Mutations in a minibinder against a nucleotidyl transferase domain

The binder covers a patch of leucines and aromatic rings on the target, along with an exposed strand edge and nearby acidic side chains. The target is a polymerase nucleotidyl transferase domain-containing protein from the Bacteroidota/Chlorobiota group.

Target sequence: MTKTDVIDRIRAHEADLRQLGLRSLMLFGSMARGTATPASDVDFLYEFEENEATLEHFLELKALLETLLGCSVDLVSNRYASPHFRRSIRGQLERVL

Starting binder: QRSKEEYNKKIDEIEEEVKKQGPLTPEEQEAIRLMREAVDNKKTRKEKVEAGIKIYKTLKDKEPNKPFIEKLEEFVFYLQ

The predicted pose of the binder on its target:
């Protein structure tokens, strides 16, 4: 599954994702860099709309993305990501939503 | 991502905040203990997050209306 396939599948379900309160979704990691293997998770940096950041919405987001992509998804909160983490992914981010 | 010391400082802050609202219940005390176990250096970030989710679900089932529930959500986001 290519980066373009990931992006296209997610965008096809944008309305469902927005309904969970998702503000933005950025691809990073091995998929974004073009080094993903079949065993790789797909990594996203996400942010919820104000007052939508509940653990229930997070769990629903993770489940929906895993269903759409048919593989494990690793989610990192843009709001809570550490400065060290932010530096480590600088230049890797690709906007999906 | 974060060091064990950083995570435990966050847990200390949560514990102190909850104590301001009254003594911890036995379930809250157990949740704090499990939060400190969850930040073990041997766990990956994903394992820490899954442990945090389990602690949240367990406490919410027993004490759904406690302010600590919101602090547990914050903790799970902080683990990411």
């Amino acid at each position: 599954m290519t980066k373009t396939d990931v992006i296209d599948r997610i965008r096809a379900h944008e309305a469902d994702l927005r309904q969970l309160g998702l503000r933005s979704l950025m691809l990073f990691g091995s998929m974004a860099r073009g080094t993903a293997t079949p065993a790789s998770d797909v990594d996203f940096l996400y942010e919820f709309e104000e007052n939508e950041a509940t653990l229930e919405h997070f769990l629903e987001l993770k489940a929906l993305l895993e269903t759409l992509l048919g593989c494990s998804v690793d989610l990192v909160s843009n709001r809570y990501a550490s400065p060290h983490f932010r530096r480590s992914i600088r230049g890797q981010l690709e906007r999906v939503l | 991502q974060r060091s064990k010391e950083e995570y435990n400082k966050k847990i200390d802050e949560i514990e102190e905040e909850v104590k301001k609202q009254g003594p911890l219940t036995p379930e809250e005390q157990e949740a704090i203990r499990l939060m400190r176990e969850a930040v073990d250096n041997k766990k990956t970030r994903k394992e820490k997050v899954e442990a945090g989710i389990k602690i949240y679900k367990t406490l919410k089932d027993k004490e759904p209306n406690k302010p600590f529930i919101e602090k547990l959500e914050e903790f799970v986001f902080y683990l990411q």

The 80-residue binder meets this surface with its third and fourth helices and both ends of its chain. All structures and effects on binding here are computed estimates, not measurements. Each candidate is compared with the parent, the best design so far, which stays in place unless mutations are said to carry forward.

1. Binder E74, in helix 4, grazes target Y80. The binder's last residue, Q80, rests on target F58 and hydrogen-bonds to Y46 and the S77 backbone. Is complex formation favoured or disfavoured by E74H with Q80L? Result: Strongly disfavoured, in the prediction. No reliable binding arrangement emerges. Leucine cannot make glutamine's side-chain hydrogen bonds, a plausible cost, though E74H may contribute.

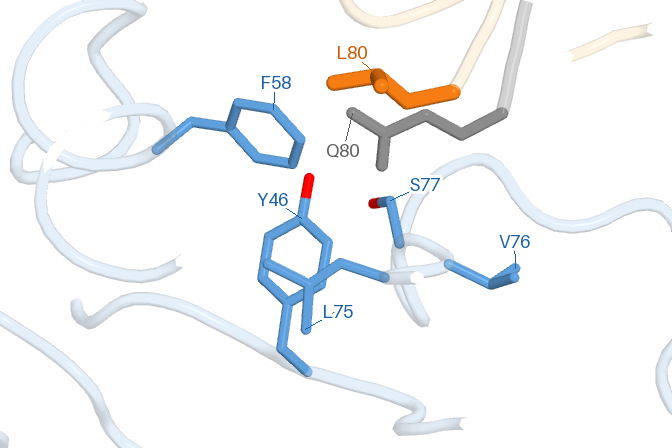
Q80L beside target Y46, F58 and S77, with the old side chain gray, the new one orange and target residues blue. Only one of the repeated predictions is pictured each time, with dashes for its possible hydrogen bonds; the text goes by what most predictions agree on, which may be fewer bonds.

2. Binder I53, in helix 3, lies against target L59. In helix 4, E74 brushes target Y80, while F77 nestles among target A53, T54, F58 and Y80. Quick check on I53L, E74P and F77S: gain, loss, or wash? Result: A large predicted loss. The binder cannot be placed with confidence. Serine probably leaves the ring's space empty, and proline may distort the helix.

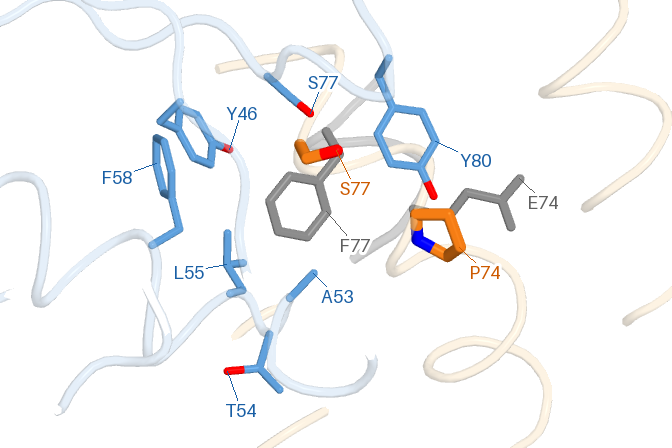
F77S and E74P, laid onto the parent's pose, near target A53, T54, F58 and Y80.

3. Binder R2, in the opening loop, touches target S82 and hydrogen-bonds to the Y80 backbone. Binder Y78, in helix 4, only skims that tyrosine. After R2H and Y78F, how well does this binder bind? Result: Better than before, by prediction. F78 settles against target Y80, while H2 makes only glancing contact. Binder Q1 gains a backbone hydrogen bond to target S82, and binder Q80 now presses on target Y46. Removing the hydroxyl may let the rings sit closer, though neither mutation is tested alone. Both carry forward.

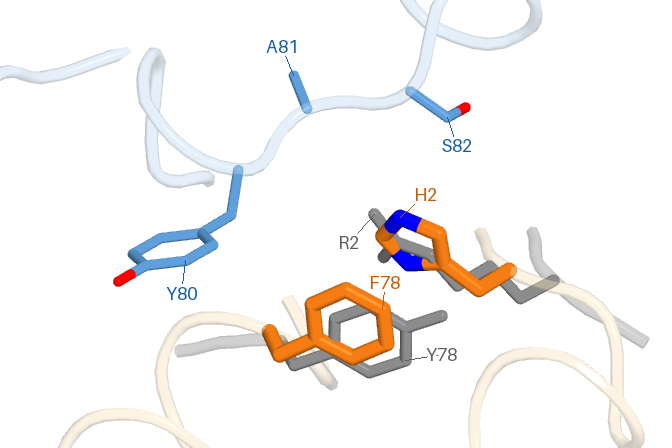
R2H and Y78F with target Y80, A81 and S82.

4. In binder helix 4, E73 and V76 lean on target L55, with E73 also hydrogen-bonding to its backbone. Binder E74 now rests on target Y80. Do E73G, E74L and V76I favour or disfavour the complex? Result: Disfavoured, as modelled. I76 still meets L55, but G73 loses the hydrogen bond, and binder L74 and F78 no longer lie against Y80. New contacts, including a salt bridge from binder E50 to target K62, apparently fail to compensate. Glycine may also loosen the helix.

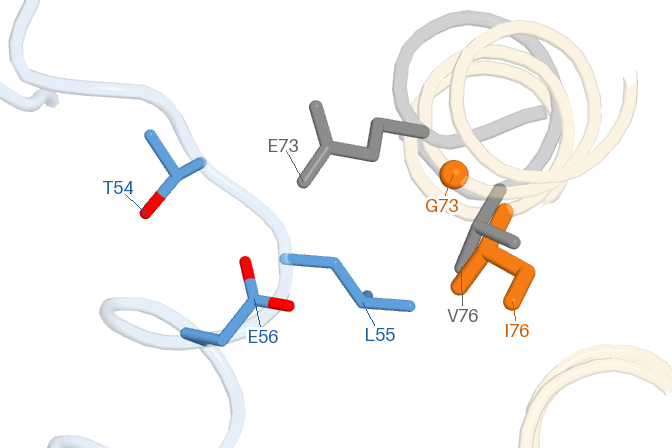
E73G and V76I with target T54, L55 and E56.

5. Binder K57, in helix 3, scarcely reaches target L59; binder E73 bonds to the target L55 backbone, and F77 sits by target F58 and Y80. Are K57F, E73Y and F77W a gain, a loss, or a wash? Result: A large computed loss. No dependable pose is found. These bulkier aromatic side chains may crowd a closely fitted surface.

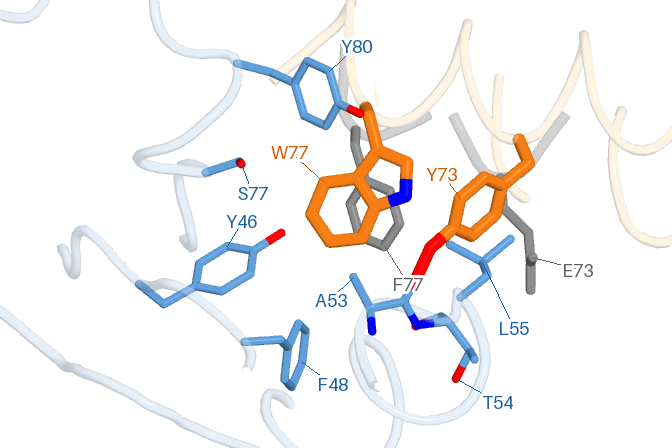
F77W and E73Y near target Y46, T54, L55 and Y80.

6. Binder Q1 touches target F85 and bonds through its backbone to target S82. Binder E5, in helix 1, has no lasting target contact. How well does the binder bind after Q1N and E5A? Result: About as well as before, by prediction. N1 keeps those contacts and adds hydrogen bonds to S82. Such bonds at a chain end may do little more than replace bonds to water.

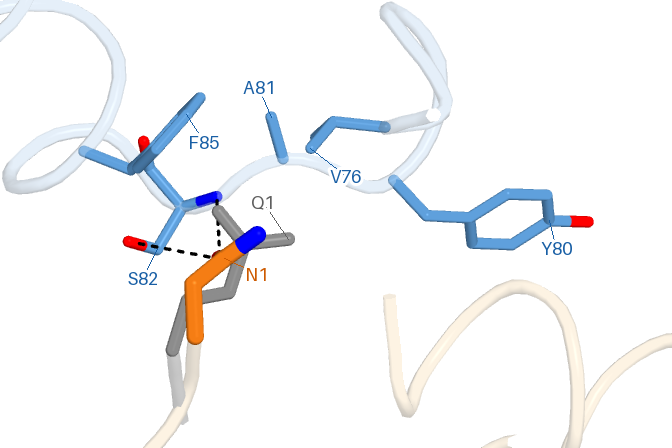
Q1N with target Y80, S82 and F85.

7. Binder E74 and F77 both touch target Y80, and F77 also reaches target A53, T54 and F58. Is association favoured or disfavoured by E74H with F77L? Result: Predicted to be strongly disfavoured. H74 has no stable contact. L77 meets target L55, F58 and Y80 but gives up A53 and T54, suggesting that leucine fills this site less fully than a ring.

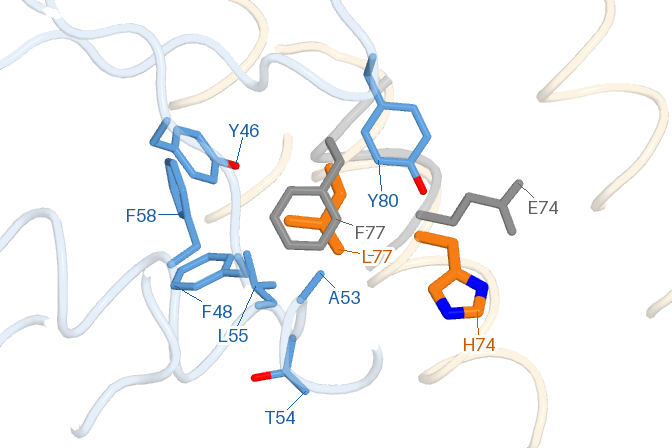
F77L and E74H with target A53, T54, L55, F58 and Y80.

8. Binder Y56, in helix 3, covers target L55, and binder Q80 hydrogen-bonds to target Y46 and S77. Y56R with Q80W: gain, loss, or wash? Result: A heavy loss is predicted. The binder's placement becomes uncertain. Arginine would bring charge against a leucine, and tryptophan may be too large for glutamine's niche.

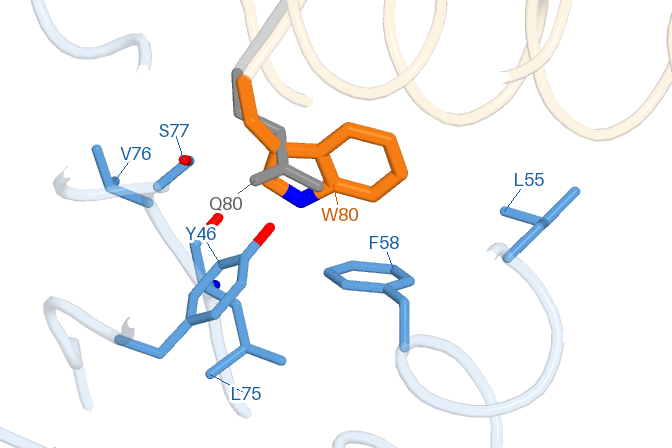
Q80W with target Y46, F58, V76 and S77.

9. Binder K46, in helix 3, forms a salt bridge with target D41. Binder E74 touches target Y80, and F77 spans the site between Y80 and target A53. What becomes of binding after K46R, E74L and F77Y? Result: It is expected to be much weaker. R46 keeps the bridge, and Y77 hydrogen-bonds to the target A53 and T54 backbones. However, Y77 leaves target F58, and binder L74 and F78 lose close contact with Y80. The hydroxyl may shift the ring unfavourably, though its effect is not isolated.

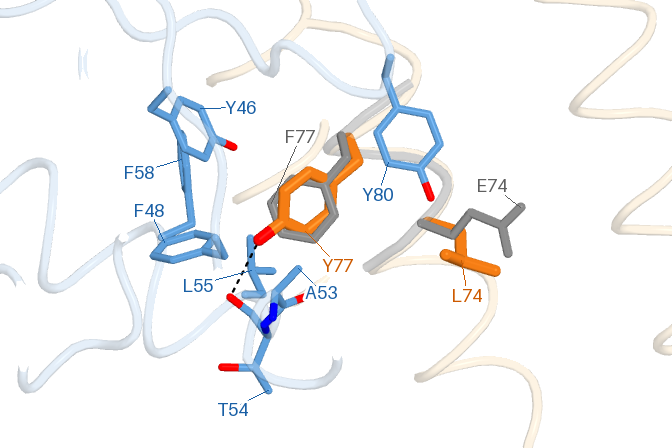
F77Y and E74L with target Y46, A53, T54, F58 and Y80.

10. In binder helix 3, R45 pairs with the charge of target D74, while I53 now only grazes target L55, F58 and L59. Is complex formation favoured or disfavoured by R45A with I53W? Result: Strongly disfavoured, as computed. W53 lies against L55 and L59, but the R45 salt bridge disappears, as does the one from binder K46 to target D41. Added hydrophobic contact seems a poor trade for these charge pairs.

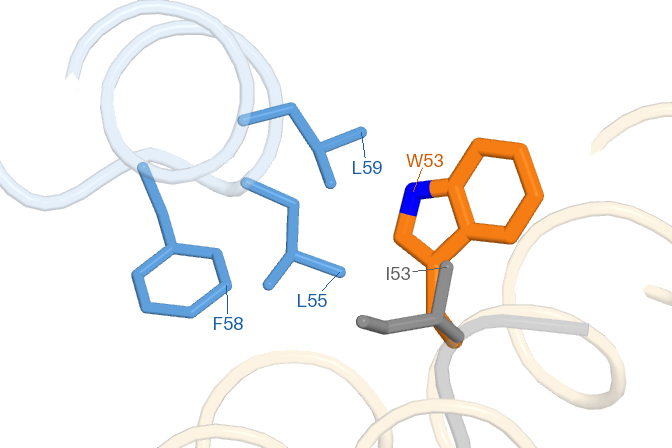
I53W with target L55, F58 and L59.

11. At the binder's ends, Q1 contacts target S82 and F85, and Q80 contacts target Y46, F58 and S77. Quick check on Q1K with Q80N: gain, loss, or wash? Result: A large modelled loss. K1 keeps the old contacts. N80 retains the hydrogen bonds and adds one to the target L75 backbone, though it no longer presses on Y46, and binder E74 leaves target Y80. These modest shifts do not explain so large a drop.

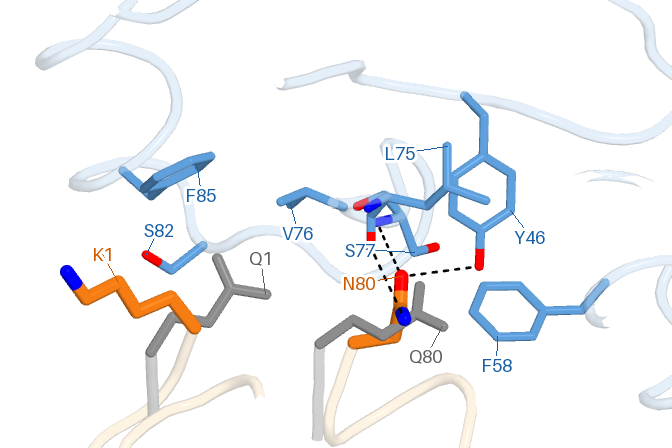
Q80N and Q1K with target Y46, L75, S77, S82 and F85.

12. Binder Y7 and K10 sit in helix 1, with no sustained target contact. After Y7Q and K10L, how well does this binder bind? Result: Better, according to the prediction. Neither new residue engages the target. Binder F77 gains contact with target L55, while Q1 loses its hold on target S82 and F85. The contacts offer no clear explanation; an effect on the binder's own fold is possible. Both mutations carry forward.

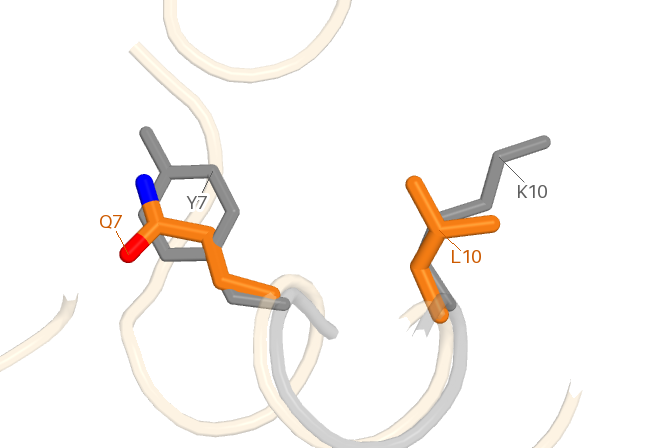
Y7Q and K10L, with no target residue near enough to draw.

13. Binder Q1 now just brushes target S82 and F85. Binder E28, in helix 2, and P64, in helix 4, make no persistent target contact. Do Q1N, E28Q and P64E favour or disfavour the complex? Result: Favoured, as modelled. N1 restores the backbone hydrogen bond to S82, and binder Q80 gains contact with target V76. Q28 and E64 remain off the interface. Q1N brings no gain alongside E5A in candidate 6, so the benefit may depend on the new parent or the other mutations. All three carry forward.

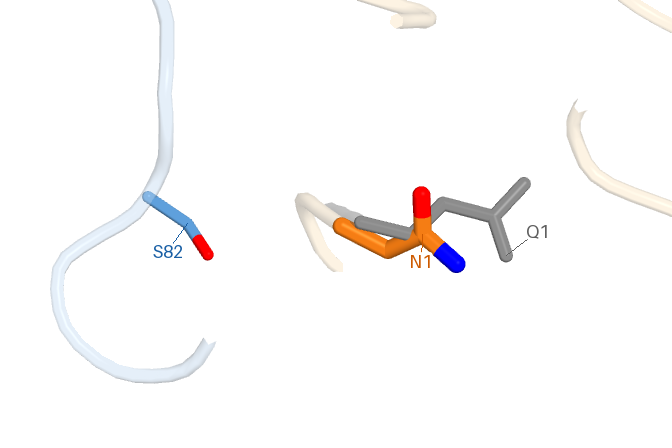
Q1N beside target S82.

14. Binder H2 now touches target S82 and hydrogen-bonds to the Y80 backbone. Binder E73 lies against target T54 and L55, bonding to the latter's backbone. H2L with E73N: gain, loss, or wash? Result: A large predicted loss. L2 disengages, and N73 keeps the hydrogen bond but, like binder F77, stops leaning on L55. Helix 3 gains contacts with target F58 and L75, yet these and the retained bond appear insufficient.

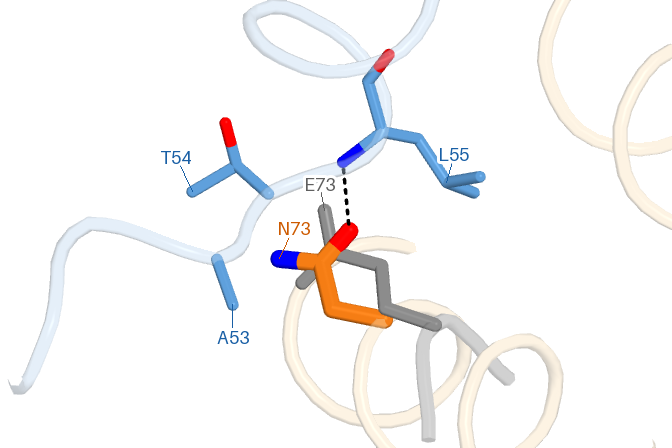
E73N with target A53, T54 and L55.

15. Binder Y56 and E73 both rest on target L55, and E73 bonds to its backbone. How well does the binder bind after Y56F and E73P? Result: Far less well, by prediction. F56 spreads over target L55, E56 and L59. P73 touches L55 without the hydrogen bond, and binder F77 loses target T54. Proline is the likelier cause, since it also tends to bend helices.

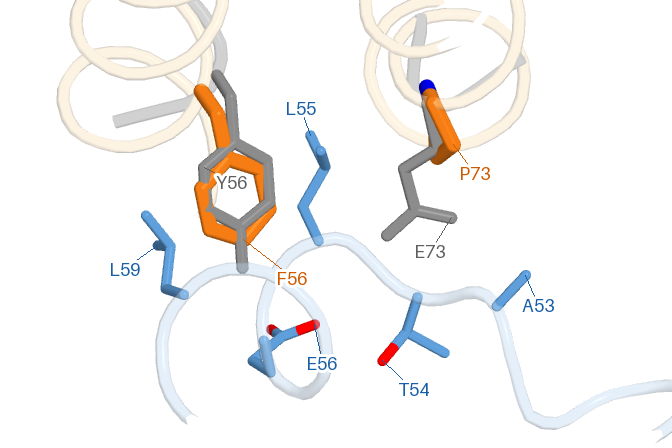
Y56F and E73P with target T54, L55, E56 and L59.

16. Binder H2 contacts target Y80 and S82, and binder R45 forms its salt bridge with target D74. Is association favoured or disfavoured by H2S with R45E? Result: Computed to be strongly disfavoured. Neither new residue holds a target contact, and binder K46 and Q80 lose target D74 and V76, respectively. Glutamate is probably repelled by D74, and serine may be too short to replace histidine.

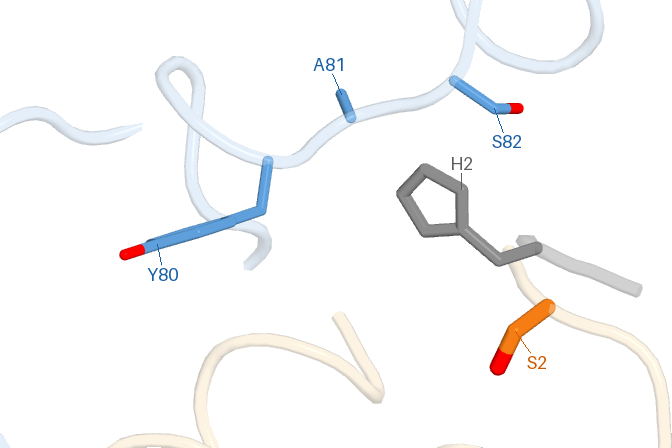
H2S with target Y80, A81 and S82.

The best design is candidate 13, which carries Q1N, R2H, Y7Q, K10L, E28Q, P64E and Y78F. It is predicted to bind far better than the starting design, with a confidently modelled interface.

Final binder: NHSKEEQNKLIDEIEEEVKKQGPLTPEQQEAIRLMREAVDNKKTRKEKVEAGIKIYKTLKDKEENKPFIEKLEEFVFFLQ

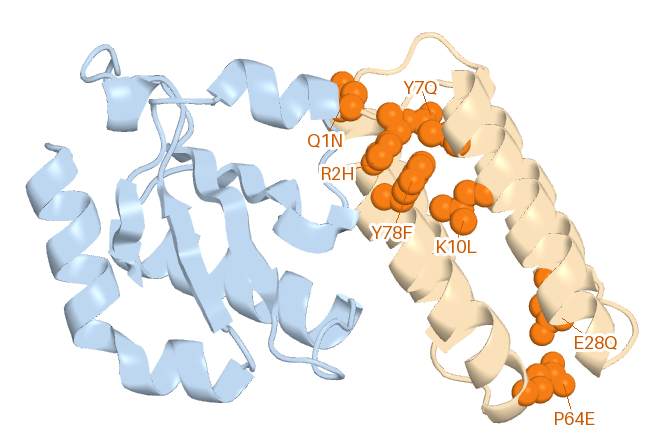
The final complex, with the target pale blue, the binder pale orange and side chains that differ from the start as orange spheres.

What does this target want from a binder? Every candidate combines mutations, so preferences at single positions are inferences. The predictions favour phenylalanine at binder position 77, fitted among target A53, T54, L55, F58 and Y80, with binder I53, Y56 and V76 covering target L55 and L59. Around this core they favour glutamate at binder 73 for the target L55 backbone, glutamine at 80 for target Y46 and S77, and glutamate at 74 beside target Y80. Positive side chains at binder 45 and 46 complement target D74 and D41, while polar N1 and H2 meet the target around S82.

The predictions argue against shrinking, enlarging or adding a hydroxyl to binder F77, replacing E73, E74 or Q80, removing the positive charge of R45, or putting proline or glycine in the contacting part of helix 4. They favour leaving that core intact and making changes at the rim and away from the interface.